# Mutating an antibody Fv against an ASCH domain-containing protein

The target is an ASCH domain-containing protein: MAAINFQAQFVGPIERGEKSQTIRKTARVRPGQRLQLYTGMRTKACRKIVSPDPVCTMCHYVHLAPEYITFGDASLFPSADEFARQDGFRDYADMHAWFKDRYGSDHFIGYVIRWEPAA

The starting Fv, each chain numbered sequentially: VH: EVKLVESGGGLVQPGGSLSLSCAASGFTFSKYYMTWVRQPPGKALEWLALIKNEDDGETTEYSASVKGRFTISRDNSQSILYLQMNALRAEDSATYYCTRQQLSFSSFEYWGQGTTLTVSS VL: DIQMTQSPASLSVSVGETVTITCRATKNVYSPWAWYQQKQGRSPQLLVYALGFLADGVPSRFSGSGSGTQFSLRINSLQSEDFGNYYCQHEYMSLWTFGGGTKLEIK

Predicted structure:
């Protein structure tokens, strides 16, 4: 079981099934494990976003560079813009700007975690 | 200027408990993942625990060597990182470092000067 | 569970020489790696990380590279202040592992 906290702006897209991945600096989850998706962790407003807990389908290295995404094997993903839309952004420029503003660098290295709703 | 100052080290008997703290200044503490790393005398570095930032829910990760015995926690209002250590063993004797993880990468950017724990009878 | 082997364990070299220190992991390390320097009696300092980025204030004579299961630190034109201990690190699935260290001494 892995618990993941989301900012309020991502709660709606997750509830509607529009966002089914997140990018984190570190991750300790494997495909097949259930994910507990929360908002407001460590506050009185803490709640699960979706139920039942969805199942992780992917946890993989990702590098967000200024103009491209790489996963060590670039053939694994269709495009940076499509990847960004799966994460809930308009396009990659929007996603990259969000990460740069939040983390203070033109580069981000971490893991993409994807899930599917539990059946 | 980023500063990390560990305290609370000392002499403890086997099976005993001790709490370490790390006072942080010069940065927005709640934004950063924080870790503890130790180094036994004359030996290599060993990562112990990590606590995530406020936005990521302050969830924790532990190395196998300390899981169940050590607890990492943080007080974001006071900018203090803690390590509660229980069931101490002789092999826990080391210098303990508080470290700050980089925002965009997983390596440990800033280190305190360390505090020394000796576990002996 | 990833095991790390850092080599060599020690080196005795002269100022001005070039050295390479290597770490090998038991699994492919697409994941982030780093190199730290620790001088006697001091805390470790980050030198090189991720894709070969230098930490602030680290001279360009330091460089890092890596692919697959192996990553290396190269120090060109060694200076007297470079002697000390060096540790590699990688992170995989929220587990940070350090190499056993390399002691770099003046010959």
């Amino acid at each position: 079981m892995a618990a993941i906290n989301f900012q309020a702006q991502f709660v709606g897209p997750i509830e509607r099934g529009e966002k089914s991945q997140t990018i984190r600096k570190t991750a300790r989850v494997r495909p097949g494990q259930r994910l507990q998706l929360y908002t407001g962790m460590r506050t009185k407003a803490c709640r699960k976003i979706v139920s039942p807990d969805p199942v992780c389908t992917m946890c993989h290295y990702v590098h967000l560079a200024p103009e491209y995404i790489t996963f060590g094997d670039a053939s694994l993903f269709p495009s940076a813009d499509e990847f960004a839309r799966q994460d809930g952004f308009r396009d990659y420029a929007d996603m990259h700007a969000w990460f740069k503003d939040r983390y203070g660098s033109d580069h981000f290295i971490g893991y993409v975690i994807r899930w599917e709703p539990a059946a | 200027e980023v500063k990390l100052v560990e305290s609370g080290g000392g002499l403890v008997q086997p099976g005993g408990s001790l709490s370490l703290s790390c006072a942080a200044s010069g940065f927005t503490f709640s934004k950063y993942y924080m870790t503890w790393v130790r180094q036994p005398p004359g030996k290599a570095l060993e990562w112990l625990a990590l606590i995530k930032n406020e936005d990521d829910g302050e969830t924790t990760e532990y190395s196998a060597s300390v899981k169940g015995r050590f607890t990492i926690s943080r007080d974001n209002s006071q900018s203090i990182l803690y390590l509660q250590m229980n069931a101490l063993r002789a092999e826990d004797s080391a210098t303990y470092y508080c470290t700050r993880q980089q925002l965009s990468f997983s390596s440990f950017e800033y280190w305190g000067q360390g505090t020394t724990l000796t576990v002996s009878s | 569970d990833i095991q790390m082997t850092q080599s060599p364990a020690s080196l005795s070299v002269s100022v001005g020489e070039t050295v390479t220190i290597t770490c090998r992991a038991t699994k492919n390390v697409y994941s982030p790696w780093a190199w730290y320097q620790q001088k006697q009696g001091r805390s470790p300092q980050l030198l090189v990380y991720a894709l070969g980025f230098l930490a602030d204030g680290v001279p360009s004579r330091f460089s890092g590279s890596g692919s697959g299961t192996q990553f290396s630190l190269r120090i060109n034109s060694l200076q007297s202040e470079d002697f000390g201990n060096y540790y590699c690190q990688h992170e995989y699935m929220s587990l940070w592992t350090f190499g056993g260290g390399t002691k770099l001494e003046i010959k």

All structures and changes in binding described here are predictions, not measurements.

## 1. CDR-H1 and CDR-H3

Heavy K31D + S104M renders the starting design far less potent in the prediction. Heavy Lys31 originally grazes target Arg102, while heavy Ser104 lies against target Phe108 and hydrogen-bonds to the backbone of Tyr103 and Ile109. The variant cannot be placed reliably, though methionine plausibly crowds the serine's site. The starting design remains the running best.

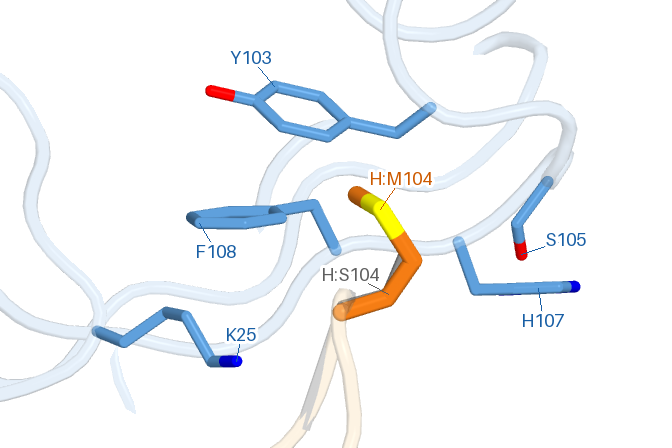
Heavy S104M near target Tyr103 and Phe108, with the old side chain gray, the new orange and target residues blue. Throughout, dashed lines are the polar contacts of just the one model drawn; the text counts only contacts that most of the models share.

## 2. CDR-H1 and CDR-L1

With heavy Y33R + light Y30R, predicted binding suffers badly. Heavy Tyr33 had rested on target Lys25, and light Tyr30 on target Tyr61 and Gly72. No dependable pose emerges, but an arginine beside Lys25 could be repelled. The pair is dropped.

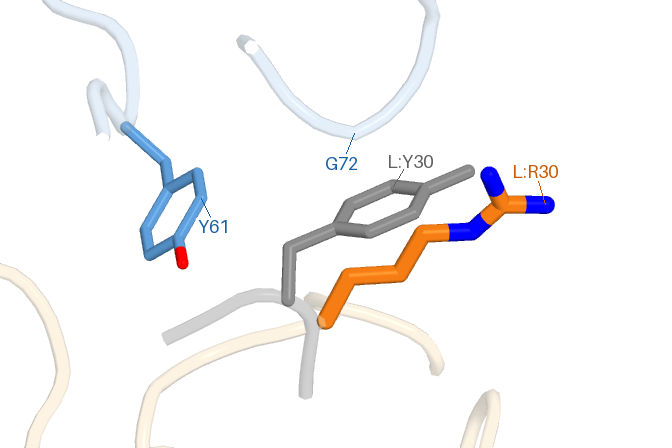
Light Y30R, laid onto the earlier pose, beside target Tyr61 and Gly72.

## 3. CDR-L3

Once light S94L + L95V is introduced, the binder is expected to bind more loosely. Both original residues touch target Arg28. Leucine extends its contact to target Thr26 and Ala27, but valine loses its hold, and heavy-chain salt bridges to target Arg24 and Arg102 disappear. The bulkier residue 94 may shift the binder. Neither mutation is kept.

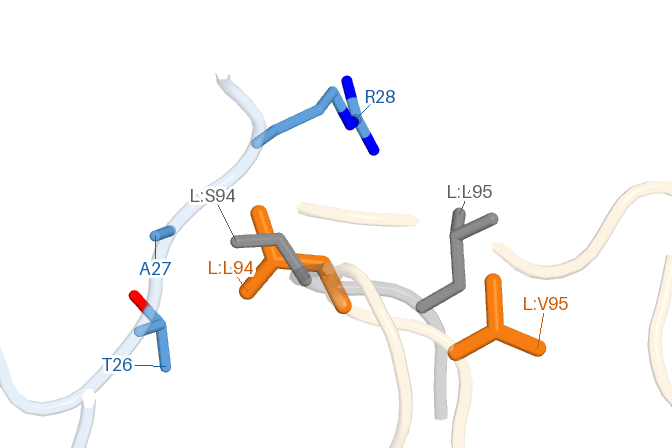
Light S94L + L95V beside target Thr26, Ala27 and Arg28.

## 4. CDR-H3 and CDR-L3

Heavy S104T + light Y92D leaves the binder much less potent, by prediction, and is discarded. Light Tyr92 had only skimmed target Tyr111, whereas heavy Ser104 sat closely against the target backbone. Even threonine's extra methyl may be too much, although without a credible pose the aspartate cannot be excluded.

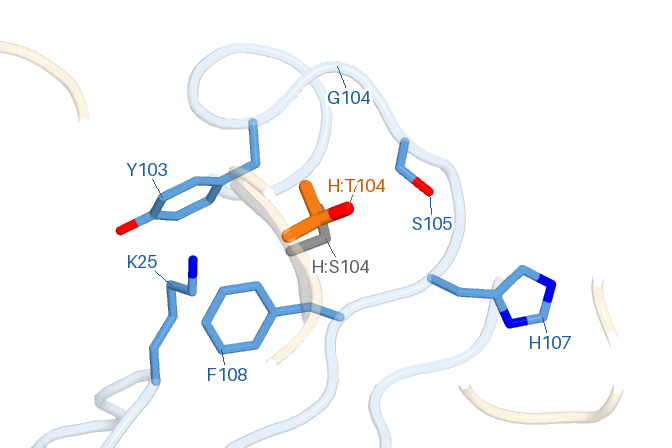
Heavy S104T near target Tyr103, His107 and Phe108.

## 5. CDR-H2 and CDR-L3

With heavy K52E + light L95I, predicted binding improves. Heavy Lys52 scarcely reached target Thr26; glutamate hydrogen-bonds to it and forms a salt bridge with target Arg28. Light Ile95 gives up leucine's contact with Arg28, while light Met93 settles on target Ala27. Charge complementarity is the likelier explanation, though it is not isolated. This variant becomes the running best.

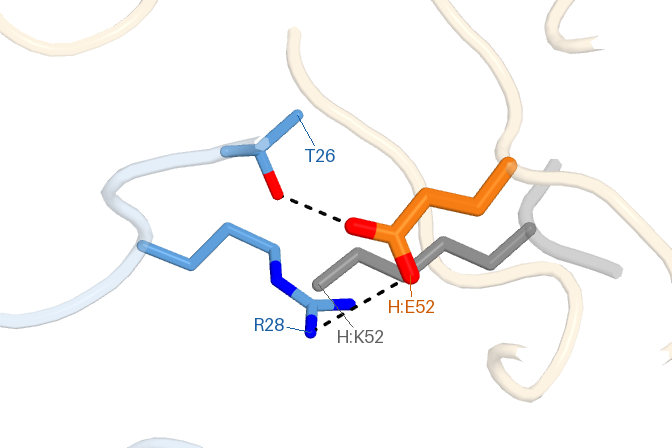
Heavy K52E beside target Thr26 and Arg28.

## 6. CDR-H3

Once heavy L103R + S104A is adopted, the modelled binder holds the target more tightly. Arginine preserves leucine's packing on target Tyr103 and hydrogen-bonds to the backbone of target Arg102 and Tyr103, at a helix end where free carbonyls can welcome a positive charge. Alanine sheds serine's side-chain hydrogen bonds but retains the backbone pairing with target Ile109, suggesting that smallness matters more than the hydroxyl. Both mutations join the running best.

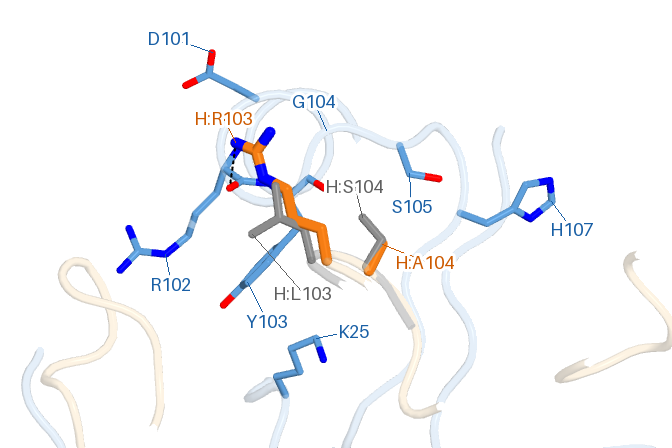
Heavy L103R + S104A near target Arg102, Tyr103 and His107.

## 7. CDR-L2 and CDR-L3

Light A50E + Y92T renders the binder neither more nor less potent in the prediction. Before and after, light residue 50 just brushes target Ile109 and light residue 92 target Tyr111. Both appear peripheral, and the running best stands.

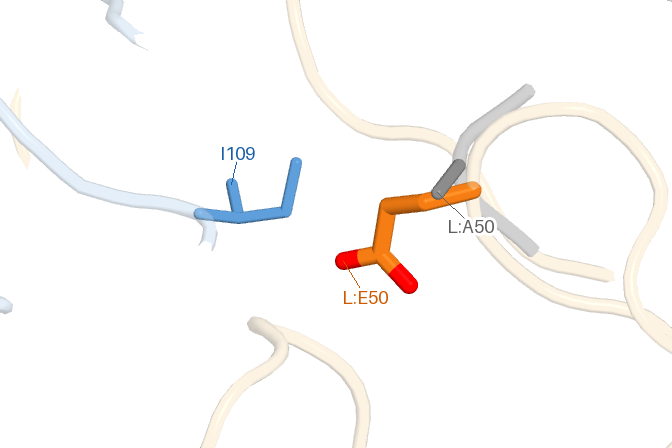
Light A50E beside target Ile109.

## 8. CDR-H1 and CDR-L3

With heavy Y33L + light S94Q, computed binding suffers severely. Leucine loses the tyrosine's packing on target Lys25 and Thr26. Glutamine trades serine's hydrogen bond to the target Ala27 backbone for bonds to Thr26 and Arg28, while heavy Glu52 loses its bond to Thr26. The glutamine may displace useful contacts as it adds its own. The pair is set aside.

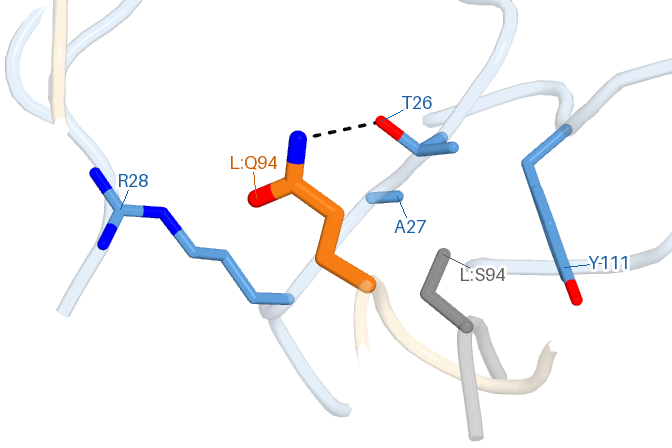
Light S94Q beside target Thr26, Ala27 and Arg28.

## 9. CDR-H1 and CDR-H3

Once heavy Y33F + A104Y is introduced, binding is predicted to be far looser, and the variant is dropped. No trustworthy pose is found. Phenylalanine removes only a hydroxyl from the ring against target Lys25 and Thr26, so the likelier cause is tyrosine's bulk where alanine paired with target Ile109.

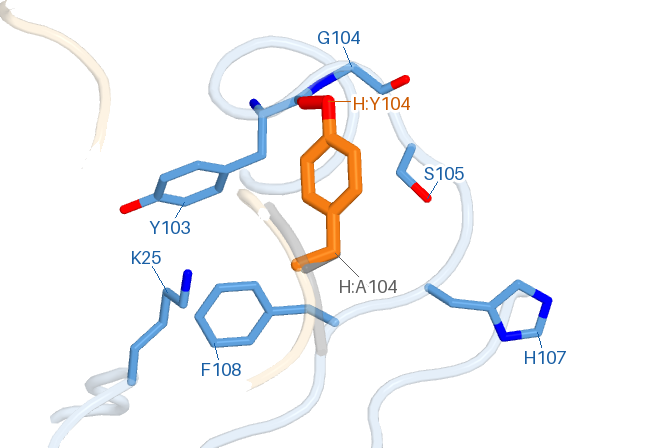
Heavy A104Y near target Tyr103, His107 and Phe108.

## 10. CDR-H2 and CDR-H3

Heavy D56M + R103N lowers the binder's expected potency. Methionine rests on target Arg24, abandoning aspartate's salt bridge to target Arg102 and hydrogen bond to Tyr103. Asparagine still engages target Tyr103 but loses arginine's bond to the Arg102 backbone. A weaker grip on this helix probably explains the result, and neither mutation is retained.

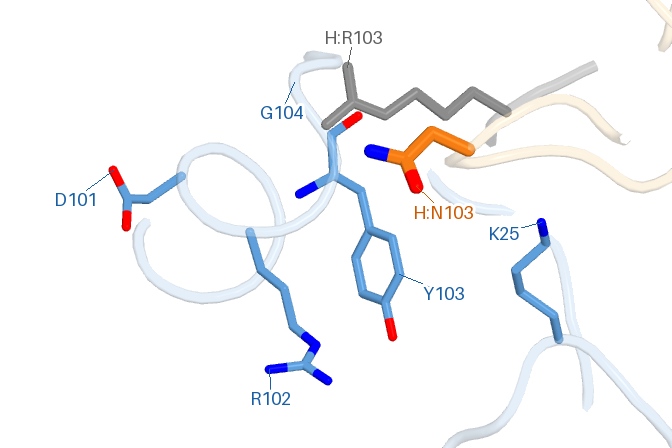
Heavy R103N near target Lys25, Arg102 and Tyr103.

## 11. CDR-H1 and CDR-L3

With heavy Y33W + light E91F, predicted binding suffers. Tryptophan covers target Lys25 and Thr26 as tyrosine did. Phenylalanine packs on those residues and target Tyr111 but cannot make glutamate's hydrogen bond to Tyr111, and heavy Glu52 loses its bond to Thr26. Added aromatic surface seems a poor exchange for these polar contacts. The running best is unchanged.

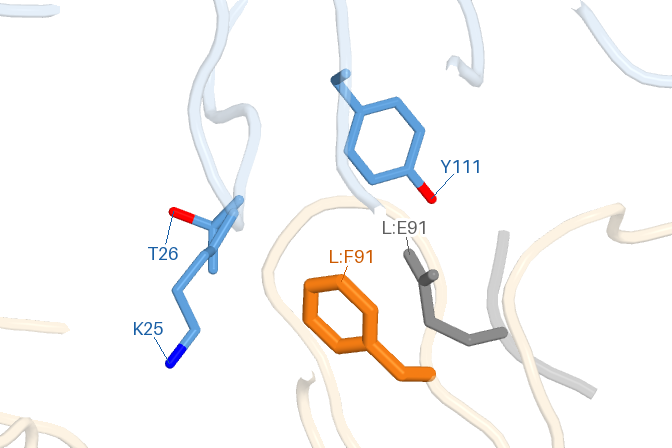
Light E91F among target Lys25, Thr26 and Tyr111.

## 12. CDR-H2 and CDR-L3

Once heavy E52W + light M93E is introduced, the binder is modelled to bind more loosely. Tryptophan still hydrogen-bonds to target Thr26 and reaches Ile4 and Arg24, but forfeits the Arg28 salt bridge. Light Glu93 pairs with target Arg30 at the expense of methionine's packing on Ala27, Arg30, Cys59 and Tyr111. Either loss could be responsible, and both mutations are discarded.

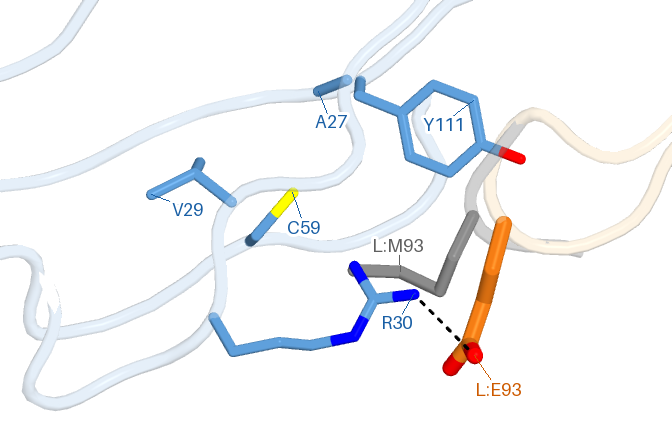
Light M93E near target Ala27, Arg30, Cys59 and Tyr111.

## 13. CDR-H2 and CDR-L1

Heavy E54V + light Y30N leaves predicted potency about the same. Heavy Glu54 had no lasting contact, and valine merely grazes target Arg42. Asparagine replaces tyrosine's packing on target His60 and Gly72 with faint contacts nearby, suggesting the ring is dispensable. The pair is not carried forward.

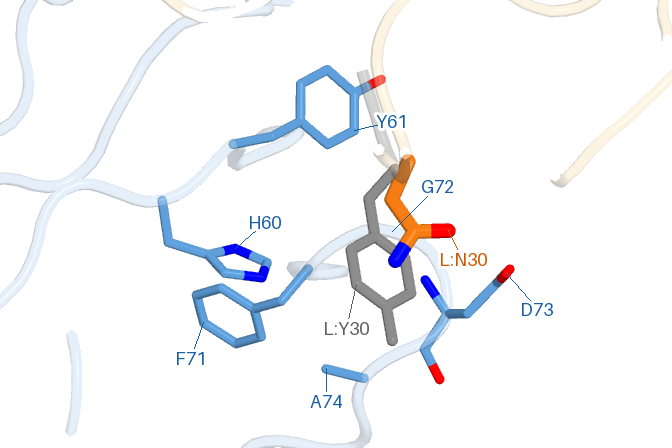
Light Y30N near target His60, Tyr61, Gly72 and Asp73.

## 14. CDR-H2 and CDR-H3

With heavy D56Q + Q101W, computed binding suffers greatly. Like methionine before it, glutamine at heavy 56 turns to target Arg24 and leaves Arg102 and Tyr103. Tryptophan packs on target Lys25 and Thr26 but loses the hydrogen bond from heavy Gln101 to Lys25. Both sites seem to favor their original polar partners, which stay in place.

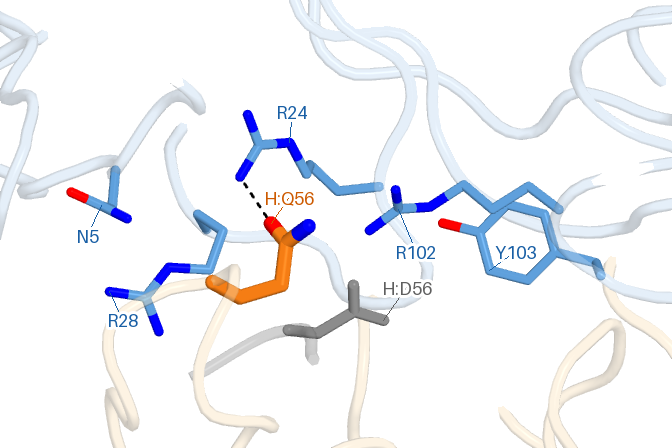
Heavy D56Q near target Arg24, Arg102 and Tyr103.

## 15. CDR-L1 and CDR-L3

Once light Y30I + Y92F is introduced, the binder is expected to bind much as before. Isoleucine rests on target Gly72 and Asp73 instead of His60 and Gly72, while phenylalanine skims target Tyr111 as tyrosine did. Both positions again look tolerant, and the running best stands.

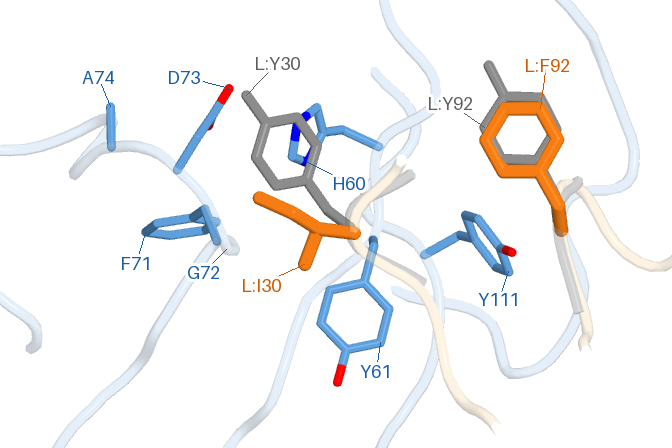
Light Y30I + Y92F near target His60, Gly72, Asp73 and Tyr111.

## 16. CDR-L1 and CDR-L2

Light S31K + G52S renders the binder more potent in the prediction. Light Ser31 hardly reached target Tyr61, whereas lysine packs against it, and light Tyr30 gains contact there too. A long, positively charged side chain suits an aromatic face, which may explain the gain. Light residue 52 makes no persistent contact in either form, though an indirect contribution remains possible. The variant becomes the running best.

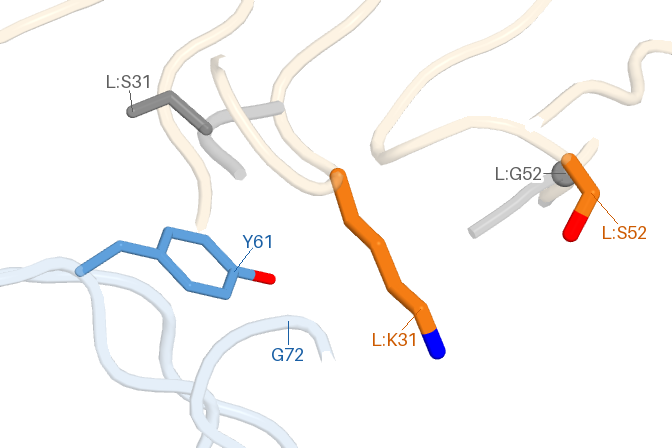
Light S31K + G52S, with the old binder laid onto the new pose, near target Tyr61 and Gly72.

## 17. CDR-H3 and CDR-L3

With heavy Q101E + light M93Q, predicted binding suffers. Glutamate converts the hydrogen bond with target Lys25 into a salt bridge. Light Gln93 hydrogen-bonds to target Arg30 and the Val29 backbone but loses methionine's packing on Ala27, Arg30, Cys59 and Tyr111. As in step 12, polar contacts seem not to replace that packing, although burying the new glutamate could also carry a cost. The pair is dropped.

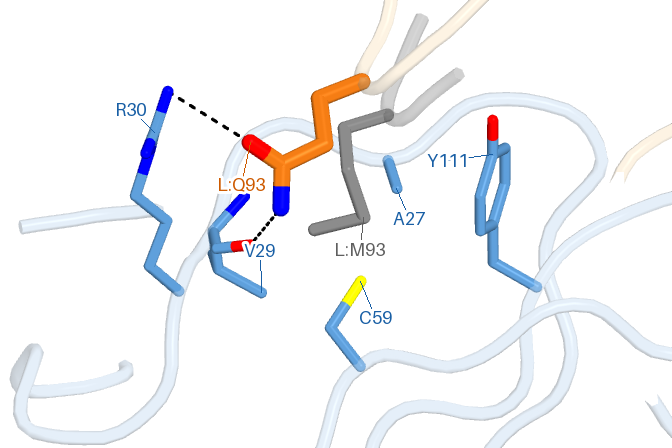
Light M93Q near target Val29, Arg30, Cys59 and Tyr111.

## The final design and what the target favors

The best design, from step 16, carries heavy K52E + L103R + S104A and light S31K + G52S + L95I. It is predicted to bind far better than the start, with a confidently modelled interface.

Its sequence is: VH: EVKLVESGGGLVQPGGSLSLSCAASGFTFSKYYMTWVRQPPGKALEWLALIENEDDGETTEYSASVKGRFTISRDNSQSILYLQMNALRAEDSATYYCTRQQRAFSSFEYWGQGTTLTVSS VL: DIQMTQSPASLSVSVGETVTITCRATKNVYKPWAWYQQKQGRSPQLLVYALSFLADGVPSRFSGSGSGTQFSLRINSLQSEDFGNYYCQHEYMSIWTFGGGTKLEIK

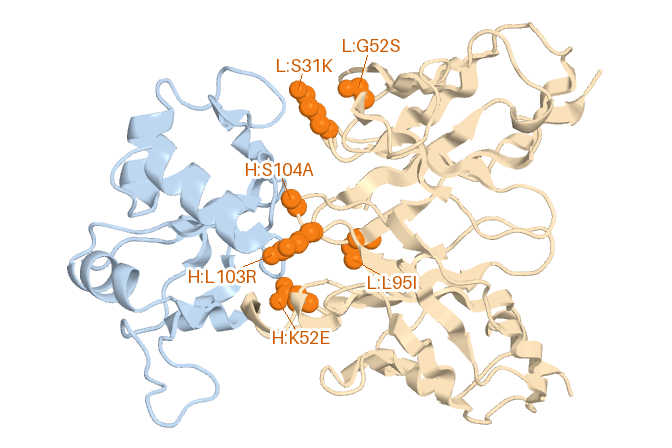
The final complex, with the target pale blue, the binder pale orange and side chains that differ from the start as orange spheres.

Because mutations were always paired, each preference is an inference. The predictions favor acids at heavy 52 and 56, facing target Arg28 and Arg102, and arginine at heavy 103 to engage the helix backbone. Heavy 104 should stay as small as alanine or serine, with its backbone paired to target Ile109. Against target Lys25, they favor keeping heavy Tyr33 and Gln101.

On the light chain, they favor methionine at 93 for packing between target Ala27, Arg30, Cys59 and Tyr111, glutamate at 91 to hydrogen-bond to Tyr111, and lysine at 31 against target Tyr61. Light 30, 50 and 92 and heavy 54 tolerate some substitution without predicted gain. The changes to avoid are enlarging heavy 104 or light 94, removing the acids that face the target's arginines, and trading the packing of light Met93 for polar contacts.